The surface covered by this nanobody ran from an exposed Phe30 and its neighboring loop, across a helical stretch bearing Glu65 and Glu69, to another acidic pair, Glu91 and Glu92, beside Phe94. It belonged to an FeS cluster biogenesis domain-containing protein from Bacillaceae.

Target sequence: MKIEIRDAALEELSKIQFSNSEGIRILAEFVGTCSIATDIQLQIEEKQSDDEVITESGVNFFVPEKSLESLPSIIFLDFKPGFGYKISSAEETFGYNFKLKPRNVK

Starting nanobody: QVQLQESGGGLVQPGGSLRLSCAASGFTFSDYPMSWVRQAPGEGREWVSSIGKSGRYTYYADSVKGRFTIARDNVKNTLYLLMDSLKSDDTAVYYCARHSIREGLESWGQGTQVTVSS

Structure prediction before any mutation:
């Protein structure tokens, strides 16, 4: 899987101080009901053992194997001021207002 | 142009088995999760089963768990549904569908009729 980061998104991501083991988790949840939906979430987390790690422009992305199964081979990450992150593929825009969720502390 | 063509349906007795096939073309089949849906006369579409793009992750409606098996062959660009222990309630037209993150399930084929009667 490949993630292409646009300049506006890279600028926003550069403002975040990641710890050594941290990156951005991309969750794509596949729901098996009468209507199939894929929900995409972005969250700051530590790497998990089953993650595919994708490093682009010095940013680590962690993609669980199940999420890889629901995503196209290439996605684009952009940022729209006033809205949030934009995620798309060559064939469709997934949304414009994705938020980067902070790490949960327990 | 996206094309999905279902085949393998037929008339079977209760307890019988069938294998459905869906030939795909006009898109990169291995990049998409796929589903089977079915529609009985006078009913809405019912989700049956889904499979992730590599085939490692499979999902089933409760009504078919343990009886149906979804599989895919990414070399032949073909989706399968192996149906065992068929019941009259399984009588429907079966369609394969491609997943869209934004639009949900998209189907283009005529479907294949499955009829389960004694």
């Amino acid at each position: 899987m490949k993630i292409e980061i646009r300049d506006a998104a890279l600028e926003e991501l550069s403002k975040i101080q990641f710890s050594n083991s941290e990156g951005i988790r991309i969750l794509a949840e596949f729901v098996g009901t009468c209507s199939i939906a894929t929900d995409i979430q972005l969250q700051i987390e530590e790497k998990q053992s089953d993650d595919e790690v994708i490093t682009e422009s010095g940013v680590n992305f962690f993609v669980p194997e199940k999420s890889l199964e629901s995503l196209p081979s290439i996605i684009f990450l952009d940022f729209k001021p006033g809205f949030g992150y934009k995620i798309s593929s060559a064939e469709e825009t997934f949304g414009y207002n994705f938020k980067l969720k902070p790490r949960n502390v327990k | 142009q996206v094309q999905l063509q279902e085949s393998g349906g037929g008339l079977v007795q209760p307890g019988g088995s069938l294998r459905l096939s869906c030939a795909a073309s006009g898109f990169t089949f291995s990049d998409y999760p796929m589903s089977w849906v079915r529609q009985a006369p006078g009913e809405g579409r019912e989700w049956v089963s889904s499979i992730g793009k590599s085939g490692r992750y499979t999902y089933y409606a409760d009504s078919v768990k343990g009886r149906f098996t979804i599989a895919r062959d990414n070399v032949k660009n073909t989706l399968y549904l192996l149906m065992d222990s068929l019941k009259s309630d399984d009588t429907a037209v079966y369609y394969c569908a491609r997943h869209s993150i934004r639009e949900g399930l998209e189907s283009w084929g005529q479907g294949t009729q499955v009829t389960v009667s004694s």

All structures and binding verdicts here were predictions drawn from modeled interfaces, not measurements. Numbering ran sequentially along each chain, without an antibody scheme.

## S100K and R102A

The first variant, S100K with R102A in CDR3, was predicted to be harmless but no better, so the start remained the incumbent. Lys100 traded serine's hydrogen bond to the target's Glu92 for simple contact. Ala102, replacing a loosely engaged arginine, bonded to that glutamate through its backbone and met the target's Phe94, perhaps compensating.

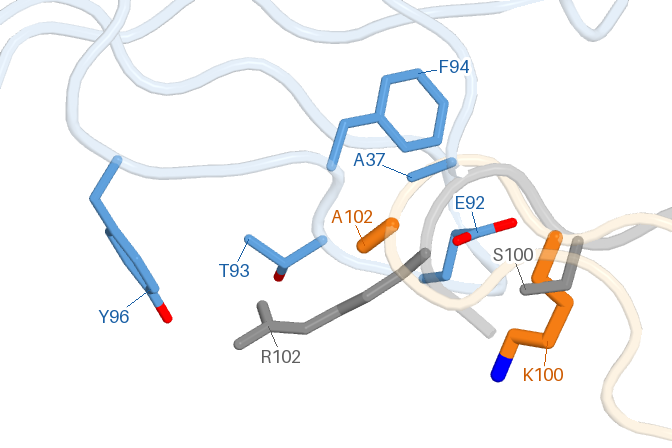
S100K and R102A near the target's Glu92 and Phe94, with old side chains gray, new ones orange and target residues blue. Each close-up shows one of several predicted models, with close polar atoms joined by dashes; the discussion ignores those that don't recur across predictions.

## P33I, K53M and S54L

Combining P33I in CDR1 with K53M and S54L in CDR2 gave a better predicted binder, the new incumbent. Ile33 reached the target's Phe30 as well as Ser70. Met53 gave up lysine's hydrogen bonds to the target backbone at Leu68 and Leu71 but lay along Glu69 through Pro72, while Leu54 exchanged a hydrogen bond for packing against that glutamate. Broader nonpolar contact plausibly helped, though no single mutation could be credited.

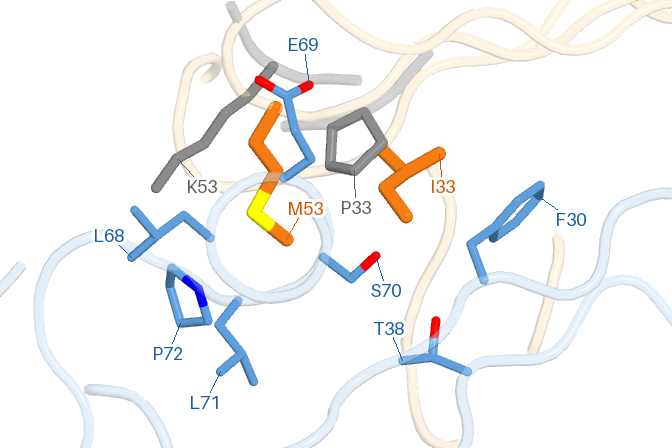
K53M and P33I beside the target's Phe30 and Leu68 through Pro72.

## S50K and M53Q

S50K and M53Q, both in CDR2, were predicted to weaken binding greatly. Lys50 added hydrogen bonds to the target backbone at Phe30 and Gly32, as did Gln53 at Ser70 and Leu71. However, position 53 lost the target's Pro72, and framework Trp47 left the target's Gly32 and Ile36. Polar groups must shed water to bind, and the new bonds may not have repaid that cost.

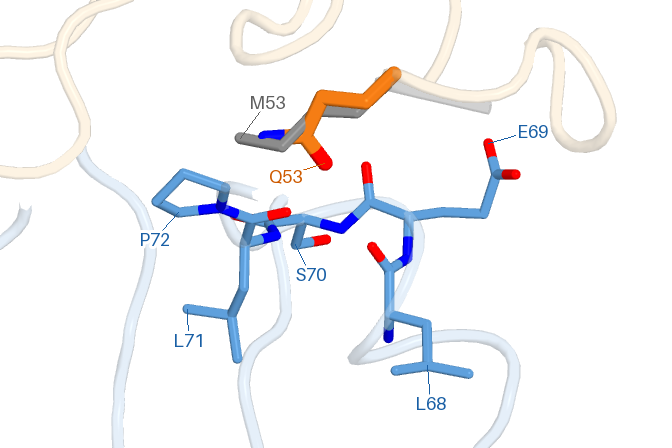
M53Q against the target's Leu68 through Pro72.

## T28N and Y57R

Predicted binding was essentially unchanged by T28N in CDR1 and Y57R in CDR2, and neither was kept. Asn28 still hydrogen-bonded to the target's Glu91. Arg57 formed a salt bridge with the target's Glu65 while the binder's Arg56 lost its own, so the charge pair apparently just changed hands.

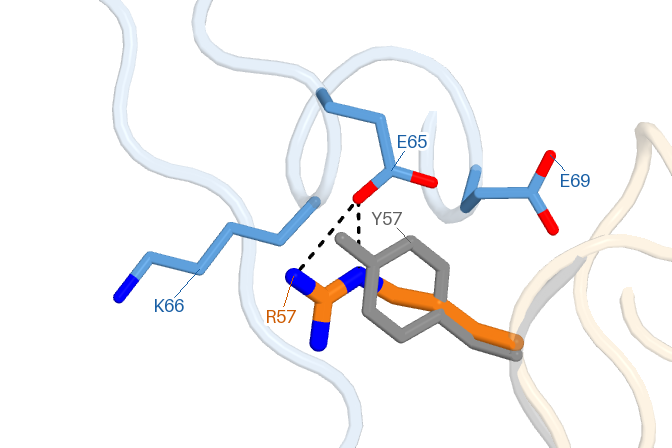
Y57R facing the target's Glu65, Lys66 and Glu69.

## Y59R and G104R

Y59R in CDR2 with G104R in CDR3 made a poorer predicted binder. Arg59 still touched the target's Phe30, but Arg104 found no lasting partner, and the binder's Thr28 lost a hydrogen bond to the target's Glu91. An aromatic ring may have suited the phenylalanine better than a charged chain did.

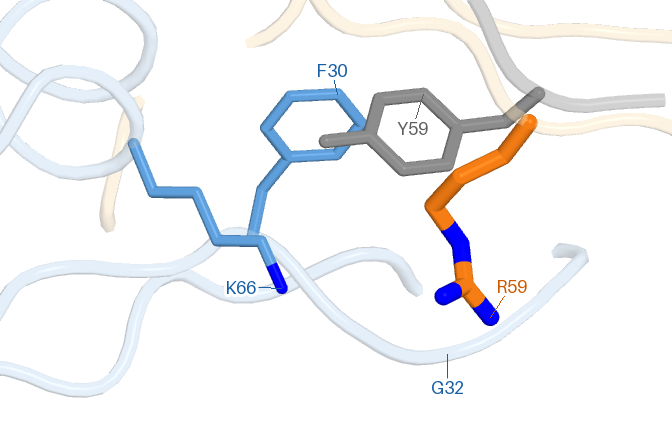
Y59R near the target's Phe30, Gly32 and Lys66.

## I101P and E103R

The CDR3 pair I101P and E103R was predicted to strengthen binding and was carried forward. Pro101 retained isoleucine's contact with the target's Phe94 and gained a main-chain hydrogen bond with its Thr38, while the binder's Tyr32 engaged the target's Glu92. Position 103 had no stable contact before or after. Proline may have steadied the loop, and the charge reversal may have suited the acidic surface.

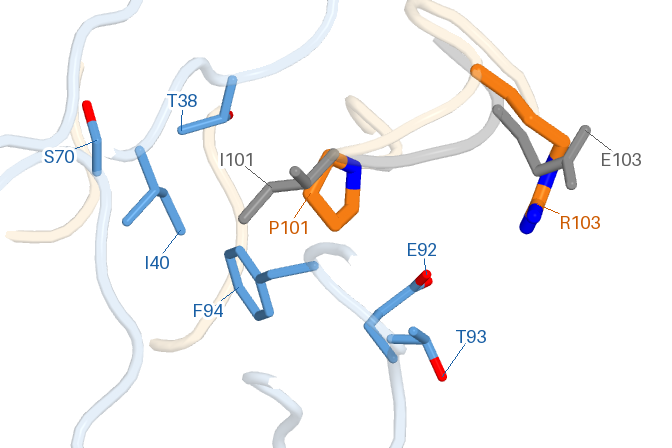
I101P and E103R with the target's Thr38, Glu92 and Phe94.

## M53R and Y57F

Together, M53R and Y57F were predicted to be harmful. Arg53 recovered the original lysine's bonds to the target backbone but surrendered methionine's packing along Ser70 through Pro72. Phe57 stayed against the target's helix without its backbone bond to Glu69. Farther away, the binder's Tyr32 and Arg98 let go of the target's Glu92.

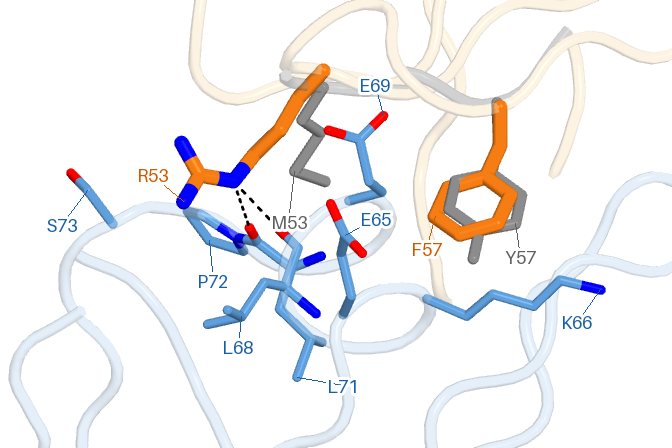
M53R and Y57F along the target's Glu65, Leu68, Glu69 and Leu71.

## M53K and H99R

The variant carrying M53K and H99R was a far poorer predicted binder. It could not be placed reliably, leaving its contacts unknown. His99 in CDR3 had rested against the target's Phe30 and Ala37, so both mutations put long, charged chains where the incumbent had nonpolar neighbors, a possible mismatch.

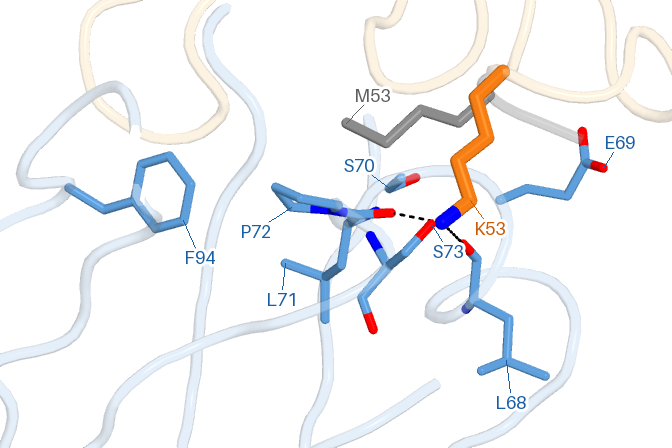
M53K with the target's Leu68 through Ser73 and Phe94.

## F27I and R98N

A large predicted weakening followed F27I in CDR1 and R98N in CDR3. Short, neutral Asn98 lost arginine's salt bridge to the target's Glu92. Phe27 had only grazed the target's Glu91, yet the binder's Thr28 and Tyr32 now lost their hydrogen bonds there, suggesting that the ring might have supported CDR1.

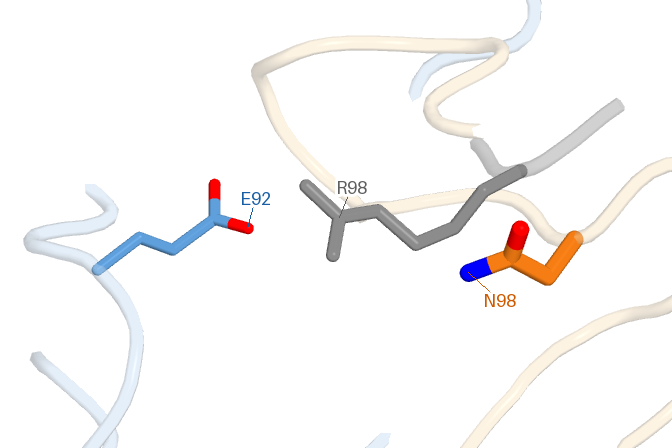
R98N opposite the target's Glu92.

## H99V and S100N

H99V and S100N were predicted to be helpful, and both joined the incumbent. Asn100 hydrogen-bonded to the target's Glu92, which serine by then scarcely reached. Val99 made less contact than histidine, but the binder's Pro101, Gly104 and Leu105 gained main-chain bonds with the target's Ala37, Ser35 and Thr33, respectively. The smaller residue perhaps let the two backbones settle together.

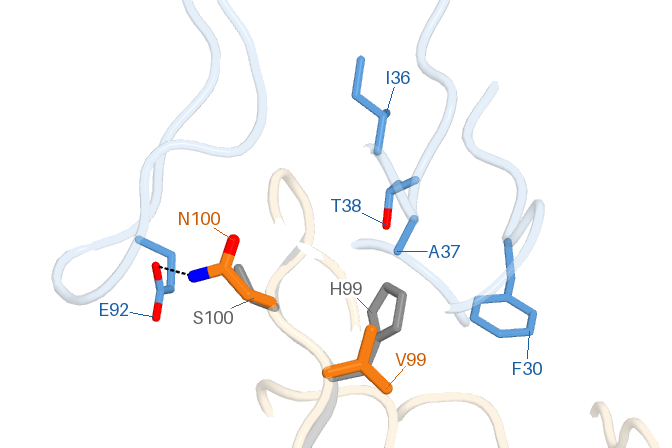
H99V and S100N among the target's Phe30, Ala37 and Glu92.

## G52H, N100H and P101W

Adding G52H in CDR2 with N100H and P101W was predicted to be very harmful. No dependable binding arrangement emerged, so contacts could not explain it. All three added bulk, which might have crowded the target's helix near Glu69 or disturbed CDR3's backbone pairing.

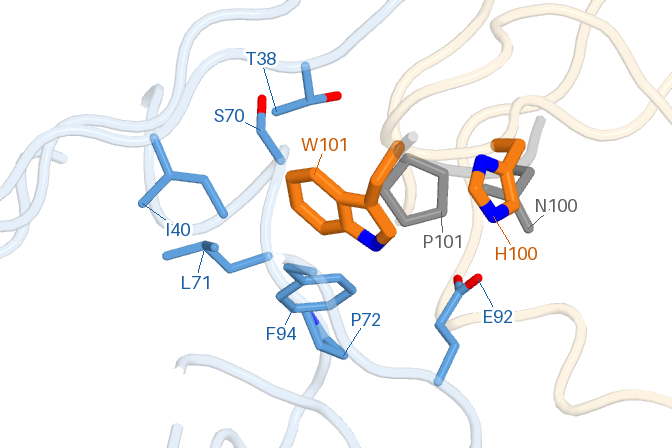
P101W and N100H near the target's Thr38, Glu92 and Phe94.

## G52K and R56K

With G52K and R56K, predicted binding weakened sharply. Lys52 gained hydrogen bonds to the target's Lys66 backbone and Ser70, and Lys56 preserved the salt bridge to its Glu65. However, binder positions 56 and 57 lost their backbone bonds to the target's Glu69. Filling the space left by glycine may have displaced CDR2.

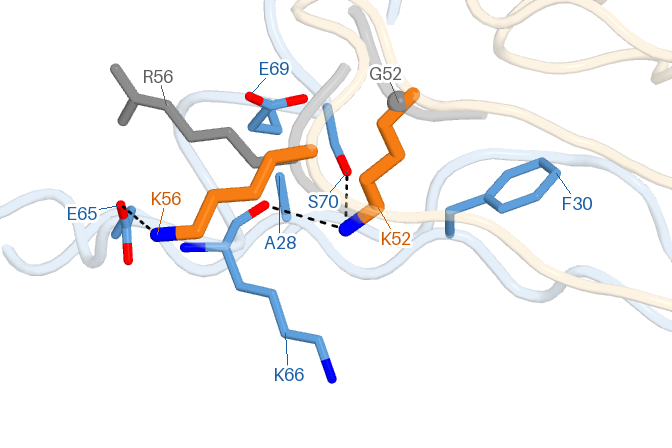
G52K and R56K beside the target's Glu65, Lys66, Glu69 and Ser70.

## S35M, Y59D and N100H

S35M, Y59D and N100H, one in each CDR, produced a much poorer predicted binder. Its placement was too uncertain to read contacts from. The mutations enlarged a residue near the target's Thr33, replaced the ring against its Phe30 with an acid, and removed the asparagine bonded to its Glu92. Any could have contributed.

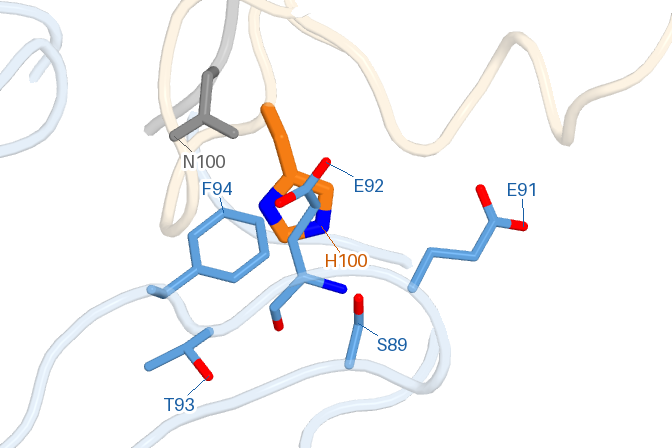
N100H, laid onto the incumbent's pose, near the target's Glu91, Glu92 and Phe94.

## I33F, L54S and Y57F

The combination of I33F, L54S and Y57F was predicted to weaken binding substantially. Phe33 reached the target's Glu69 and Ser54 hydrogen-bonded to it, but the binder's backbone at 55, 56 and 57 released it. Leucine's contact with the target's Leu68 also vanished. The new side-chain contacts seemed a poor substitute for that backbone network.

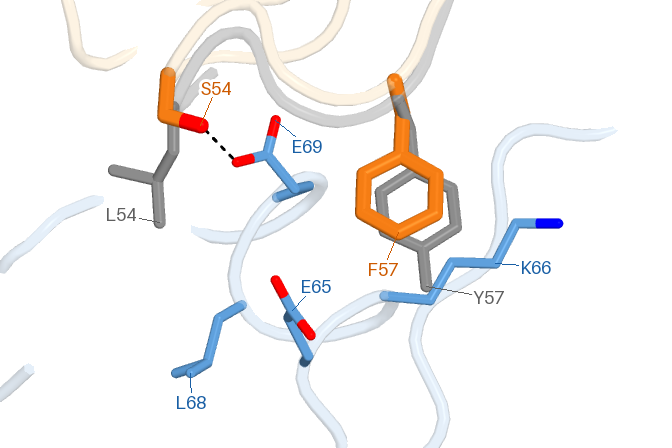
Y57F and L54S against the target's Glu65, Lys66, Leu68 and Glu69.

## D31A and L105G

Trimming side chains with D31A in CDR1 and L105G in CDR3 was predicted to be strongly harmful. Ala31 lost aspartate's hydrogen bonds to the target's Ser73 and contact with its Pro72. Gly105 lost both packing and backbone pairing with the target's Thr33, possibly because glycine loosened the loop.

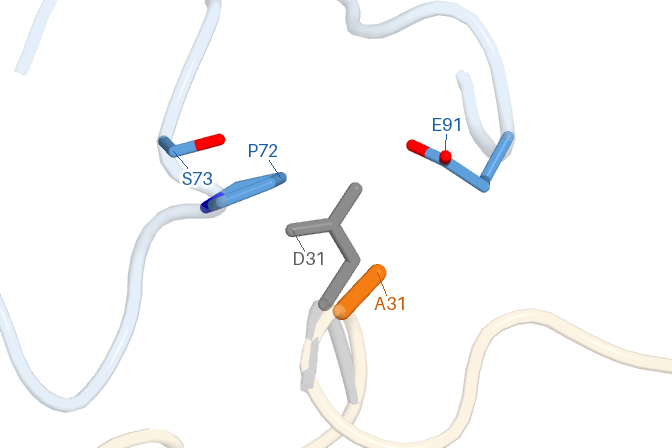
D31A near the target's Pro72, Ser73 and Glu91.

## L54V and Y57E

L54V with Y57E yielded a poorer predicted binder. Val54 kept leucine's contacts, whereas Glu57 lost contact with the target's Glu65 and the backbone bond to its Glu69, consistent with repulsion between acids. Some of CDR3's backbone pairing also disappeared, for reasons the contacts left unclear.

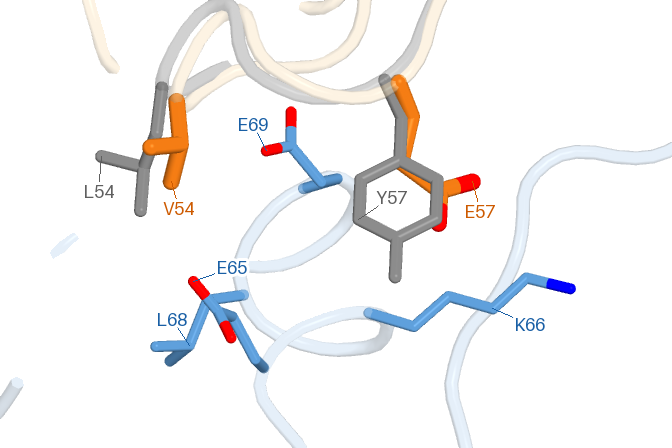
Y57E and L54V facing the target's Glu65, Lys66, Leu68 and Glu69.

## What the predictions favored

The best design carried P33I, K53M, S54L, H99V, S100N, I101P and E103R. It was a far better predicted binder than the start, with a confidently modeled interface.

Final nanobody: QVQLQESGGGLVQPGGSLRLSCAASGFTFSDYIMSWVRQAPGEGREWVSSIGMLGRYTYYADSVKGRFTIARDNVKNTLYLLMDSLKSDDTAVYYCARVNPRRGLESWGQGTQVTVSS

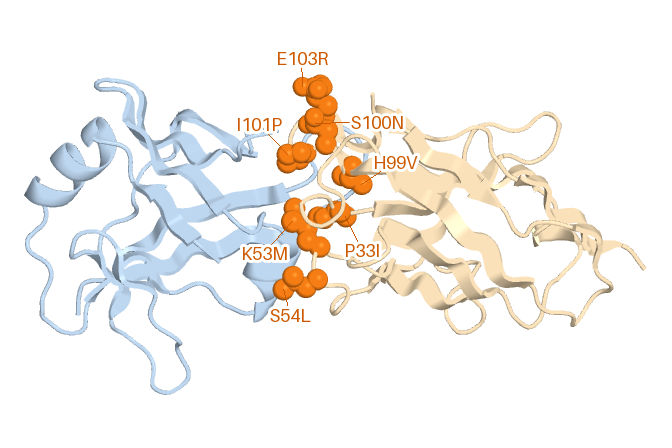
The whole final complex, with the target pale blue, the binder pale orange and side chains that differ from the start as orange spheres.

Along the target's helix, the predictions favored nonpolar side chains at binder positions 53 and 54, glycine at 52 and a CDR2 backbone wrapped around the target's Glu69. Position 57 accepted tyrosine or arginine. The target's Phe30 suited the binder's Ile33 and Tyr59, with a small Ser50 alongside.

Polar sites called for polar partners: the binder's Arg56 for the target's Glu65, Asp31 for its Ser73, Thr28 and Tyr32 for its Glu91, and Arg98 and Asn100 for its Glu92. CDR3 fared best with compact Val99 and Pro101, a retained Leu105, and its backbone paired with the target between Thr33 and Thr38.

Because mutations came in groups, these preferences remained inferences. The predictions argued against bulk at binder position 52, polar or charged replacements at 53, acids at 57 or 59, and new side-chain contacts bought at the expense of the backbone network.